A nanobody against methionine–tRNA ligase, design by design

We start with a nanobody that sits against methionine–tRNA ligase mainly through its third binding loop, CDR3, with support from CDR1 and CDR2. Every structure and binding effect here is a computed estimate, plausible perhaps, but unmeasured.

The target sequence, which may be a single domain of the enzyme, is: MSISYDDFKKLDLRVAKILKIEEIPGKTKIVKGEIDLGDETRDVIIGGAEFYEPEDLIGKTVIVVANLEPKKMAGVESNAMLLAADVNDKPFWLSVDPKVEPGTQIK

The starting design is: QLQLVESGGGLVQAGGSMRLSCAASGSISGYEMGWHRQAPGKQRELVAAIEDDGTEYDDSVKGRFTISRDNTKNTVYLQMNSLKVEDTAVYYCARADSWNYFYSYWGQGTQVTVSS

Structure prediction before any mutation:
């Protein structure tokens, strides 16, 4: 099924940078991340924690959809999501050249 | 690709009990598993969810339904007690993605019909 250009333009896609990673008590597959969106920082849920160490994620330039409806996961509210290629349930995070500033719009 | 197969549905009188099973073709350990239901003309809704560190229930089934899992058999169960006519629906087992908590893997569903 096709989507319209106007539908695509509803997505707020941005470059972000992961600033911090915090473990969520009792969770092994998700962590709480703080991301730099340029004009703000925001907490998000980041999955795939069984595949990556925090050191692999902190400082990473990522692509996010920043305008999702809020969703509560494990007591953490998240309204953004990192984009990834899904290879057998393992996320490979989308990125750009790190020279691109956080908050830059993706089109 | 992960396959999920539900079983245990059927016809039951109101006030009765029923146990649903969901067999997975691969590991479910460490993943959130959910039972969802869809009544005719309604949207599919999450009924109960389980992961390694807890369970959650929709308010309409709290105290009546119990979700459980056996990771060695890759099986999830839904024990349904004190069934009501409004519990009539197709019940689906699903597994969430580990990285975004979307339910991407779904069974075919099993019909539960509660008669008065």
């Amino acid at each position: 099924m096709s989507i319209s250009y106007d539908d695509f333009k509803k997505l707020d896609l941005r470059v972000a940078k992961i600033l911090k990673i915090e473990e969520i008590p009792g969770k092994t597959k998700i962590v709480k991340g703080e991301i730099d969106l340029g004009d703000e920082t925001r907490d998000v849920i980041i999955g795939g924690a069984e595949f990556y160490e925090p050191e692999d994620l902190i400082g990473k330039t990522v692509i996010v959809v920043a305008n999702l409806e809020p969703k509560k996961m494990a007591g953490v509210e998240s309204n953004a999501m990192l984009l990834a290629a899904d290879v057998n349930d393992k996320p490979f995070w989308l990125s750009v050249d790190p020279k691109v500033e956080p908050g830059t719009q993706i089109k | 690709q992960l396959q999920l197969v539900e079983s245990g549905g059927g016809l039951v009188q109101a006030g009765g009990s029923m146990r649903l099973s969901c067999a997975a073709s691969g590991s479910i350990s460490g993943y959130e598993m959910g039972w969802h239901r869809q009544a005719p003309g309604k949207q599919r809704e999450l009924v109960a969810a389980i992961e390694d560190d807890g369970t959650e229930y929709d308010d309409s089934v709290k105290g009546r339904f119990t979700i459980s899992r056996d990771n060695t058999k890759n099986t999830v169960y839904l024990q349904m007690n004190s069934l009501k006519v409004e519990d009539t629906a197709v019940y689906y087992c699903a597994r969430a993605d580990s990285w975004n908590y979307f339910y991407s893997y779904w069974g075919q569903g099993t019909q539960v019909t509660v008669s008065s």

Numbering runs sequentially along each chain, with no antibody scheme. In the binder's CDR3, Trp99 makes a backbone-to-backbone hydrogen bond with target Gly47 and lies against Gly47, Ala84, Asp86, Pro91 and Trp93, all in the target's strands. Binder Tyr101 rests on target Ile30 and Met73, while binder Asn100 and Phe102 meet target Met81. Around this core, binder Glu51 forms a salt bridge with target Lys27, and binder Tyr31, Arg95 and Ser98 make polar contacts with Asp89 in a target loop.

Each design is made from the best design so far and compared with it. All substitutions are in the binder.

The binder bearing p.Tyr101Leu is predicted to hold the target about as well as the starting design. The smaller leucine keeps target Met73 but no longer reaches Ile30, and a hydrogen bond to target Asp89 passes from binder Tyr31 to Tyr105. A ring seems dispensable here, but with no gain, tyrosine stays.

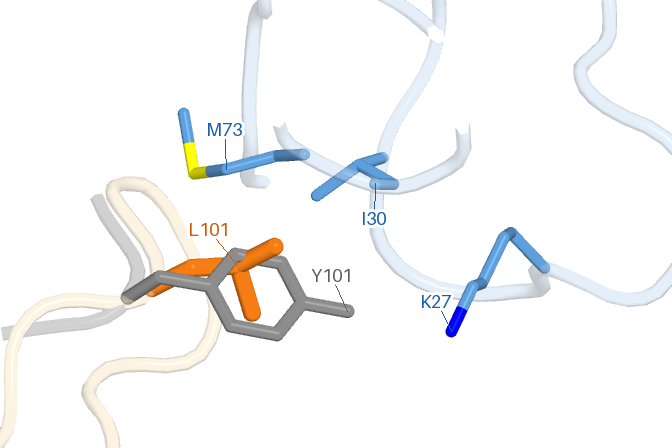
Here is p.Tyr101Leu beside target Lys27, Ile30 and Met73, with the old side chain gray, the new one orange and target residues blue. Here and below, any dashes link polar atoms that lie close in one sampled model; the description keeps to bonds found in a majority of the models.

With p.Gly30Tyr/p.Trp99Met introduced, computed affinity holds steady. Binder Gly30 only grazes target Lys29, whereas Tyr30 makes a backbone hydrogen bond to it. Met99 keeps the backbone bond to target Gly47 and lies against Asp86, Asp89 and Pro91, giving up Ala84 and Trp93. Either tryptophan's broad surface adds little or the two changes offset each other. We keep neither.

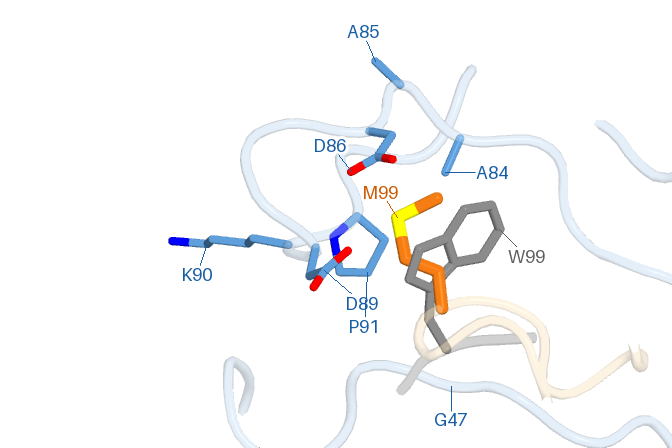
This is p.Trp99Met among target Gly47, Ala84, Asp86, Asp89 and Pro91.

For p.Tyr101Phe, the prediction is a binder on par with the starting design. Without the hydroxyl, the ring still covers target Ile30 and Met73 and also meets Ile45. This greasy patch apparently has little use for a hydroxyl, yet removing it brings no advantage, so the starting design stands.

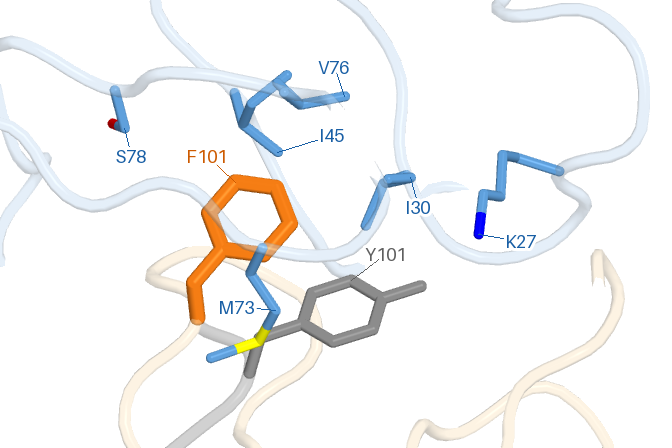
We see p.Tyr101Phe with target Ile30, Ile45 and Met73.

Our calculations indicate that p.Ser98Pro/p.Phe102Tyr is neutral toward complex formation. Proline has no hydroxyl, and it trades serine's hydrogen bond to the backbone of target Asp89 for simple contact. Tyr102 keeps target Met81 and extends to Leu68 and Lys71. A loss and a gain may be cancelling, and the pair is set aside.

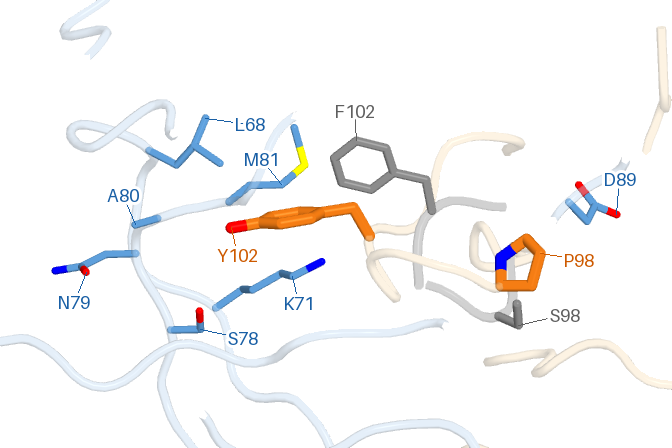
The view shows p.Ser98Pro/p.Phe102Tyr near target Leu68, Lys71, Met81 and Asp89.

In silico, p.Glu32Leu/p.Trp99Asn/p.Phe102Tyr should raise affinity for the target. Binder position 32 loses a negative charge but has no stable contact before or after. Asn99 keeps the backbone bond to target Gly47 and touches Pro91, shedding the rest of tryptophan's footprint. The ring at 102 moves from target Met81 to Lys71 and Met73, whose long side chains can lie along an aromatic face. We cannot credit any one substitution, and all three go forward as the best design so far.

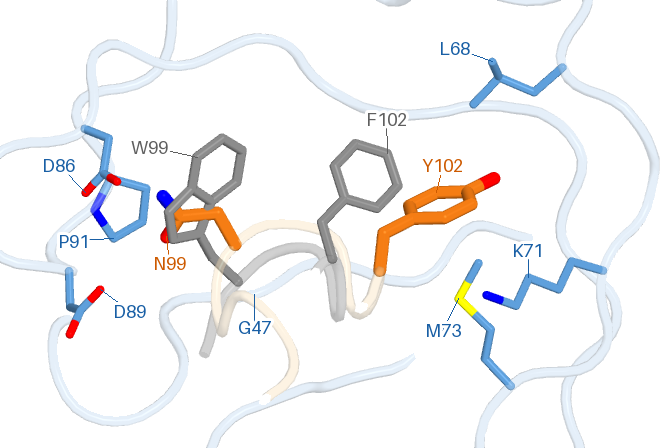
Here p.Trp99Asn/p.Phe102Tyr appears with target Gly47, Lys71, Met73 and Pro91.

Checked computationally, p.Gly30Phe/p.Glu51Arg/p.Ser98Ala looks like a large downgrade. Beforehand, binder Glu51 pairs with target Lys27, while Gly30 and Ser98 sit by target Lys29. Afterward the binder cannot be placed reliably, so its new contacts are unknown. Arginine facing a lysine would turn attraction into repulsion, which is a plausible cause, though the other changes may contribute. We drop all three.

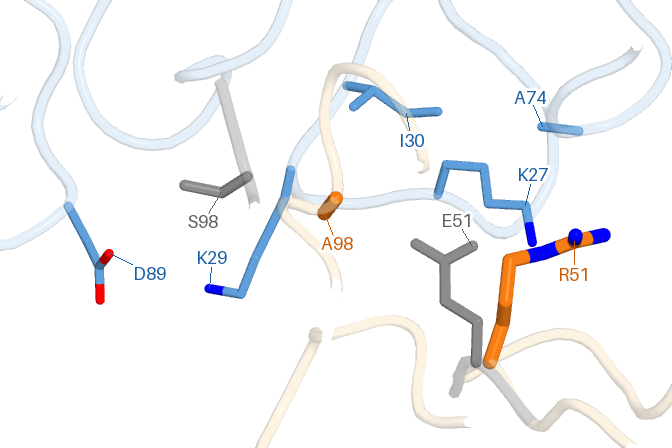
This view lays p.Glu51Arg/p.Ser98Ala onto the earlier design's pose, near target Lys27, Lys29 and Asp89.

The binder carrying p.Tyr103Phe is expected to stick as well as the best design so far. Neither ring makes lasting contact with the target in this pose, which may be why the hydroxyl goes unmissed. The substitution is not adopted here.

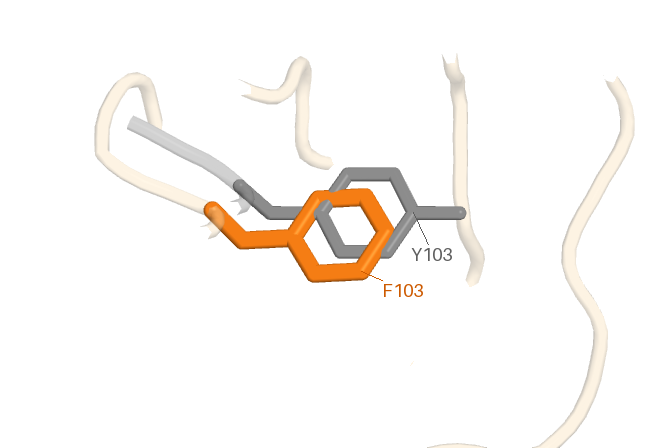
This is p.Tyr103Phe, with no target residue near enough to draw.

Once p.Tyr101His/p.Tyr102Lys is introduced, predicted affinity falls sharply. The binder's tyrosines cover target Ile30, Met73 and Lys71, and their replacements yield no trustworthy arrangement. Histidine is more polar than that patch probably likes, and lysine would bring positive charge toward target Lys71. Both tyrosines stay.

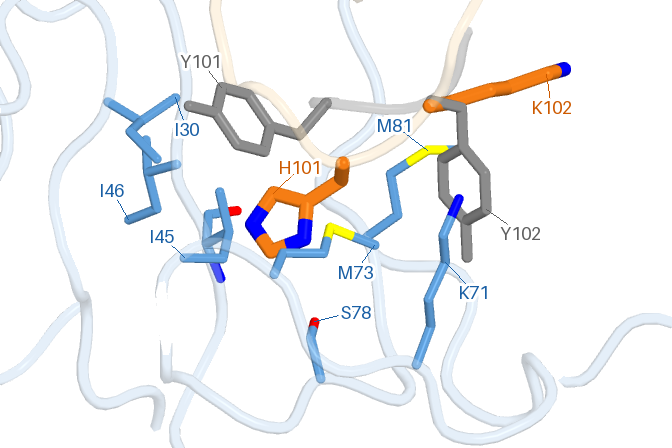
Here p.Tyr101His/p.Tyr102Lys is overlaid on the earlier pose, beside target Ile30, Lys71 and Met73.

For p.Ser29Asp/p.Asn99Phe, modelled binding is level with the best design so far. Binder Ser29 brushes target Lys29, but aspartate finds no steady partner despite its complementary charge. Phe99 retains the backbone bond to target Gly47 and lies over Gly47, Asp86 and Pro91. Extra bulk at 99 seems to buy little, and we keep neither change.

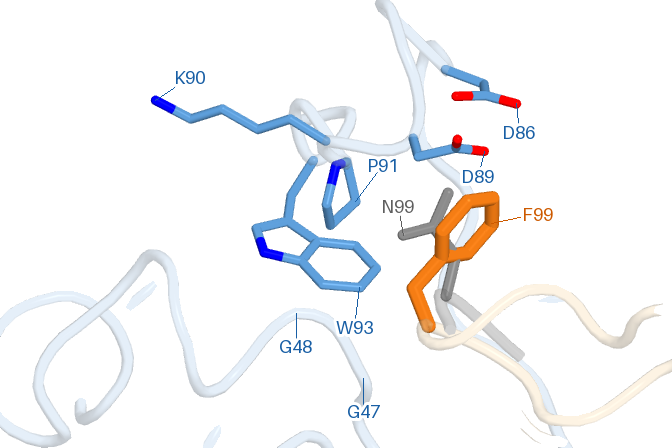
We see p.Asn99Phe with target Gly47, Asp86, Pro91 and Trp93.

The calculations indicate that p.Tyr101Thr/p.Tyr102Arg strongly disfavors complex formation. No dependable pose remains to inspect. Threonine may be too short to span target Ile30 and Met73 as tyrosine does, and arginine would again put a positive charge by target Lys71. The pair is discarded.

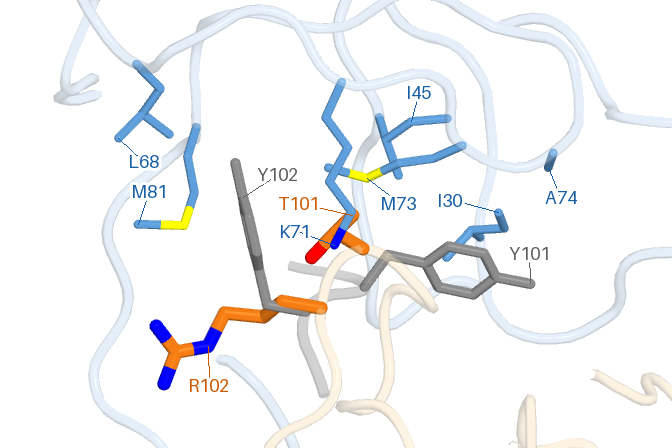
Placed on the earlier pose, p.Tyr101Thr/p.Tyr102Arg is shown with target Ile30, Lys71 and Met73.

By computation, p.Arg95His/p.Tyr101Phe/p.Tyr102Lys should lower affinity greatly. The binder's placement becomes uncertain. Histidine, shorter and mostly neutral, is unlikely to preserve Arg95's salt bridge to target Asp89, and lysine removes the ring lying on target Lys71 and Met73. Since Phe101 alone is tolerated in the starting design, suspicion falls on the other two. None is kept.

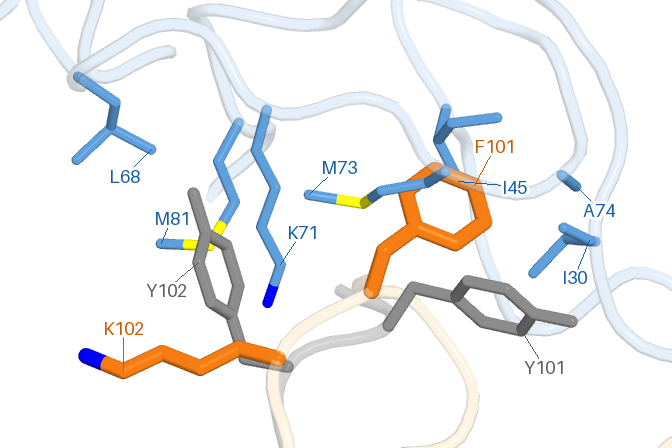
This overlay on the earlier pose shows p.Tyr101Phe/p.Tyr102Lys near target Ile30, Ile45, Lys71 and Met73.

Checked in silico, p.Asn99Phe/p.Tyr101Met looks like a wash. Phe99 spreads over target Gly47, Asp86 and Pro91, this time without the backbone bond. Met101 covers target Ile30 and Met73 just as tyrosine does, and adds a backbone hydrogen bond to Lys71. Position 101 thus appears to accept various sizeable hydrophobic side chains. The best design so far is unchanged.

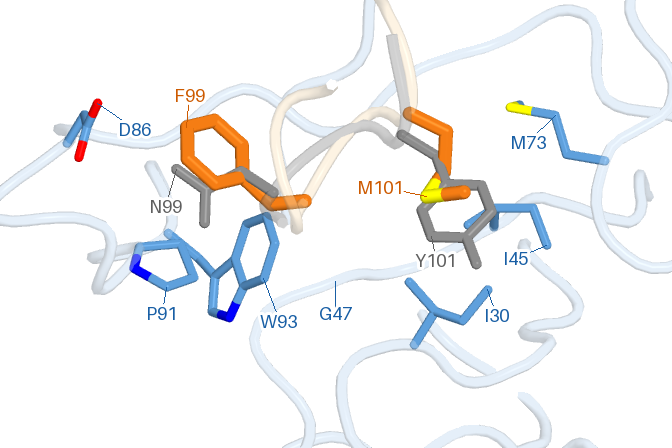
Here is p.Asn99Phe/p.Tyr101Met among target Ile30, Gly47, Met73, Asp86 and Pro91.

The binder bearing p.Tyr102Met is predicted to stick less well than the best design so far. Tyrosine lies against target Lys71 and Met73, while the methionine design has no reliable placement. This lone substitution suggests that being hydrophobic is not enough at 102: the rigid ring, its hydroxyl or both probably matter. Tyrosine remains.

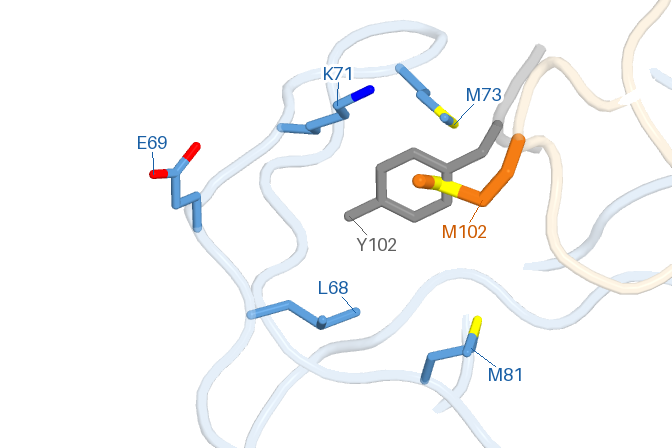
The view shows p.Tyr102Met beside target Leu68, Lys71, Met73 and Met81.

With p.Tyr31Asn/p.Tyr102Ala in place, computed affinity drops steeply. Binder Tyr31 leans on target Lys29 and hydrogen-bonds to Asp89, a reach asparagine may lack, and alanine removes nearly all the side chain that meets target Lys71 and Met73. Without a credible pose we cannot divide the blame, and both are dropped.

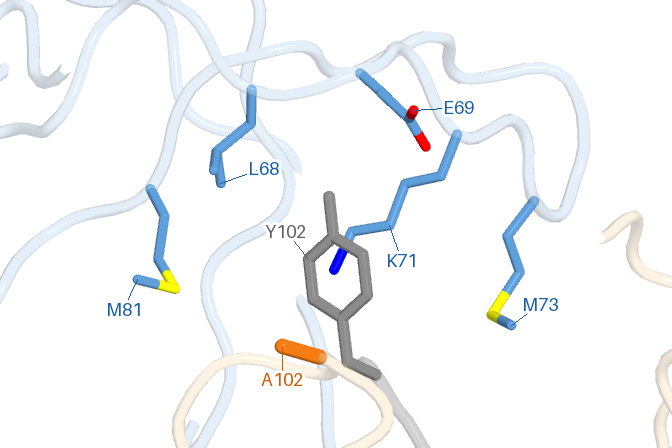
This is p.Tyr102Ala with target Leu68, Lys71, Met73 and Met81.

For p.Ser29Asn/p.Tyr31Gly/p.Tyr102Phe, the prediction is a looser binder than the best design so far. The new contacts cannot be read with confidence. Binder Ser29 has only a glancing contact to lose, but glycine removes the side chain that meets target Lys29 and Asp89 and may loosen CDR1. Position 102 keeps its ring and loses its hydroxyl. Either tyrosine could account for the decline, and we take none of these forward.

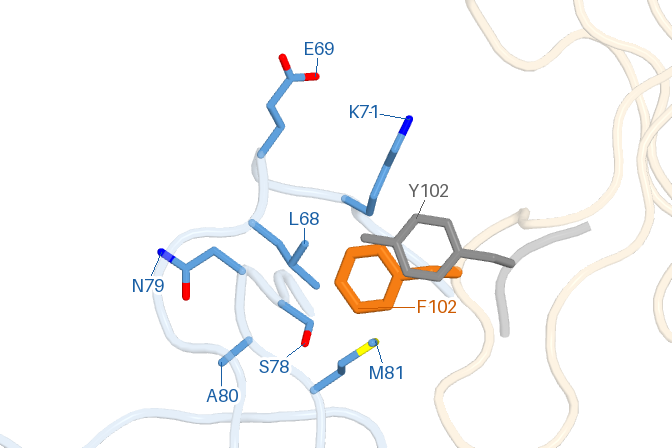
We see p.Tyr102Phe near target Leu68, Glu69, Lys71 and Ser78.

Our calculations suggest that p.Asp52Trp disfavors complex formation. The binder's aspartate skims the target loop of Gly26, Lys27 and Thr28, and with tryptophan no convincing pose emerges. The large ring may crowd that loop, or the negative charge may be missed near its lysines. Aspartate stays.

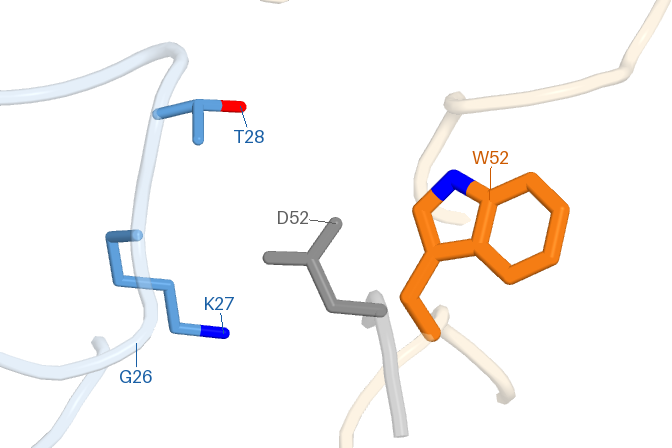
Here p.Asp52Trp appears beside target Gly26, Lys27 and Thr28.

In silico, p.Glu51Asp/p.Tyr103Phe should raise affinity by a large margin. Aspartate, one carbon shorter than glutamate, keeps the salt bridge to target Lys27, Phe103 just reaches target Met73, and the binder shifts its seat. Binder Asp52 gains a salt bridge to target Lys29, Gly30 makes a backbone hydrogen bond to that lysine, and Leu32 now meets target Met73. Binder Arg95 loses its salt bridge to target Asp89 and Ser98 leaves target Lys29, but a like-charge encounter between binder Asp97 and target Asp89 also disappears.

Because p.Tyr103Phe alone is neutral on the same background, the shorter acid is implicated, either by itself or together with Phe103. Perhaps it draws CDR2 toward the target's lysines. This becomes the best design so far.

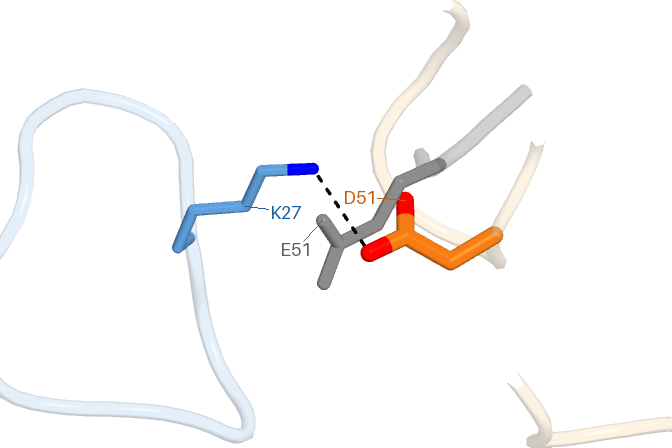
This is p.Glu51Asp with target Lys27.

Assessed by computation, p.Asn99Gln/p.Tyr101Thr/p.Tyr102Glu looks like a major downgrade. Gln99 exchanges the backbone pairing with target Gly47 for hydrogen bonds to the backbones of Gly48 and Asp89, and Thr101 meets target Ile45 instead of Ile30. In the shifted pose, Tyr102 lies on target Leu68, Lys71 and Met81 and hydrogen-bonds to the backbones of Glu69 and Ser78. Glutamate gains a salt bridge to Lys71 but loses Leu68 and those bonds. Binder Asp52's bridge to target Lys29 is among the other losses. The new polar contacts apparently cannot replace the old fit, so we keep none of this.

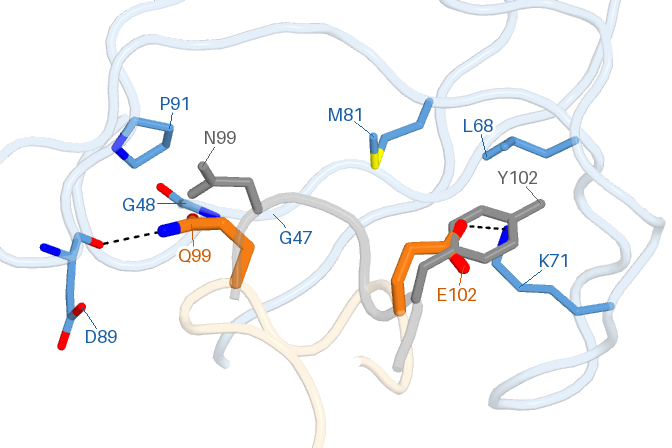
The view shows p.Asn99Gln/p.Tyr102Glu among target Gly47, Gly48, Leu68, Lys71 and Asp89.

The binder bearing p.Ser104Asp is predicted to hold the target better than the best design so far. Neither serine nor aspartate touches the target consistently. Elsewhere, binder Asn99 gains a hydrogen bond to target Asp86, and Tyr102 lets go of target Met81. An indirect effect on CDR3's shape is possible, but the contacts do not really explain the gain. We keep the substitution.

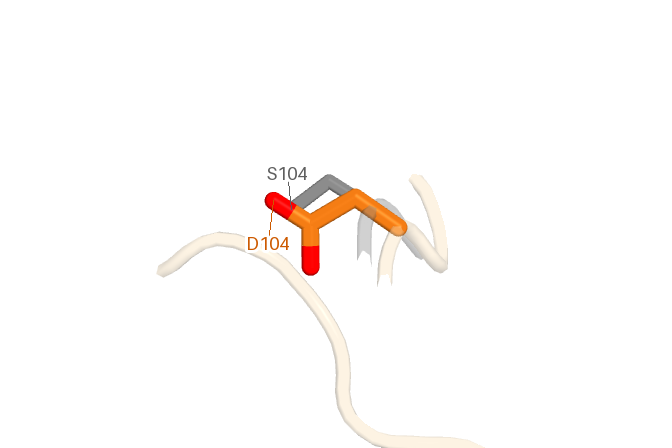
Here is p.Ser104Asp, with no target residue close enough to show.

That gives us the best design overall, p.Glu32Leu/p.Glu51Asp/p.Trp99Asn/p.Phe102Tyr/p.Tyr103Phe/p.Ser104Asp, with a confidently modelled interface and far better predicted binding than the start.

Its sequence is: QLQLVESGGGLVQAGGSMRLSCAASGSISGYLMGWHRQAPGKQRELVAAIDDDGTEYDDSVKGRFTISRDNTKNTVYLQMNSLKVEDTAVYYCARADSNNYYFDYWGQGTQVTVSS

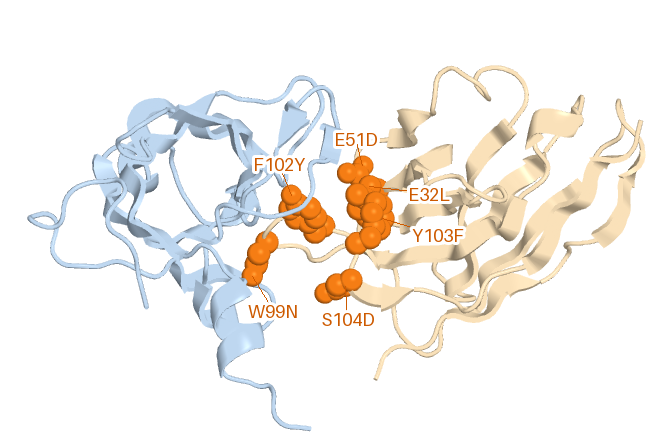
The whole final complex shows the target in pale blue, the binder in pale orange and the side chains that differ from the start as orange spheres.

So what does this target want? The predictions favor short acids in CDR2 facing the target loop from Gly26 to Lys29. Binder Asp51 pairs with target Lys27, Asp52 with target Lys29, and Asp53 hydrogen-bonds to target Thr28. In CDR3 they favor tyrosine at 102, which can lie on target Leu68 and Lys71 while bonding to the backbones of Glu69 and Ser78. Every design that replaces this tyrosine fares worse, although only methionine is tested alone.

Binder position 101 suits a sizeable hydrophobic side chain near target Ile30, while Leu32 and Phe103 give nonpolar cover to target Met73. Position 99 needs no great bulk: asparagine supplies the backbone pairing with target Gly47 and a bond to Asp86. The favored design also keeps Tyr31 against target Asp89 and carries aspartate at 104, outside direct contact.

The predictions argue against tryptophan at binder position 52 and against giving up Tyr102, even for an acid that pairs with target Lys71. Less firmly, because these changes come only in combinations, they advise avoiding positive charge at 51 or 102, smaller polar residues at 101, and shrinking Tyr31.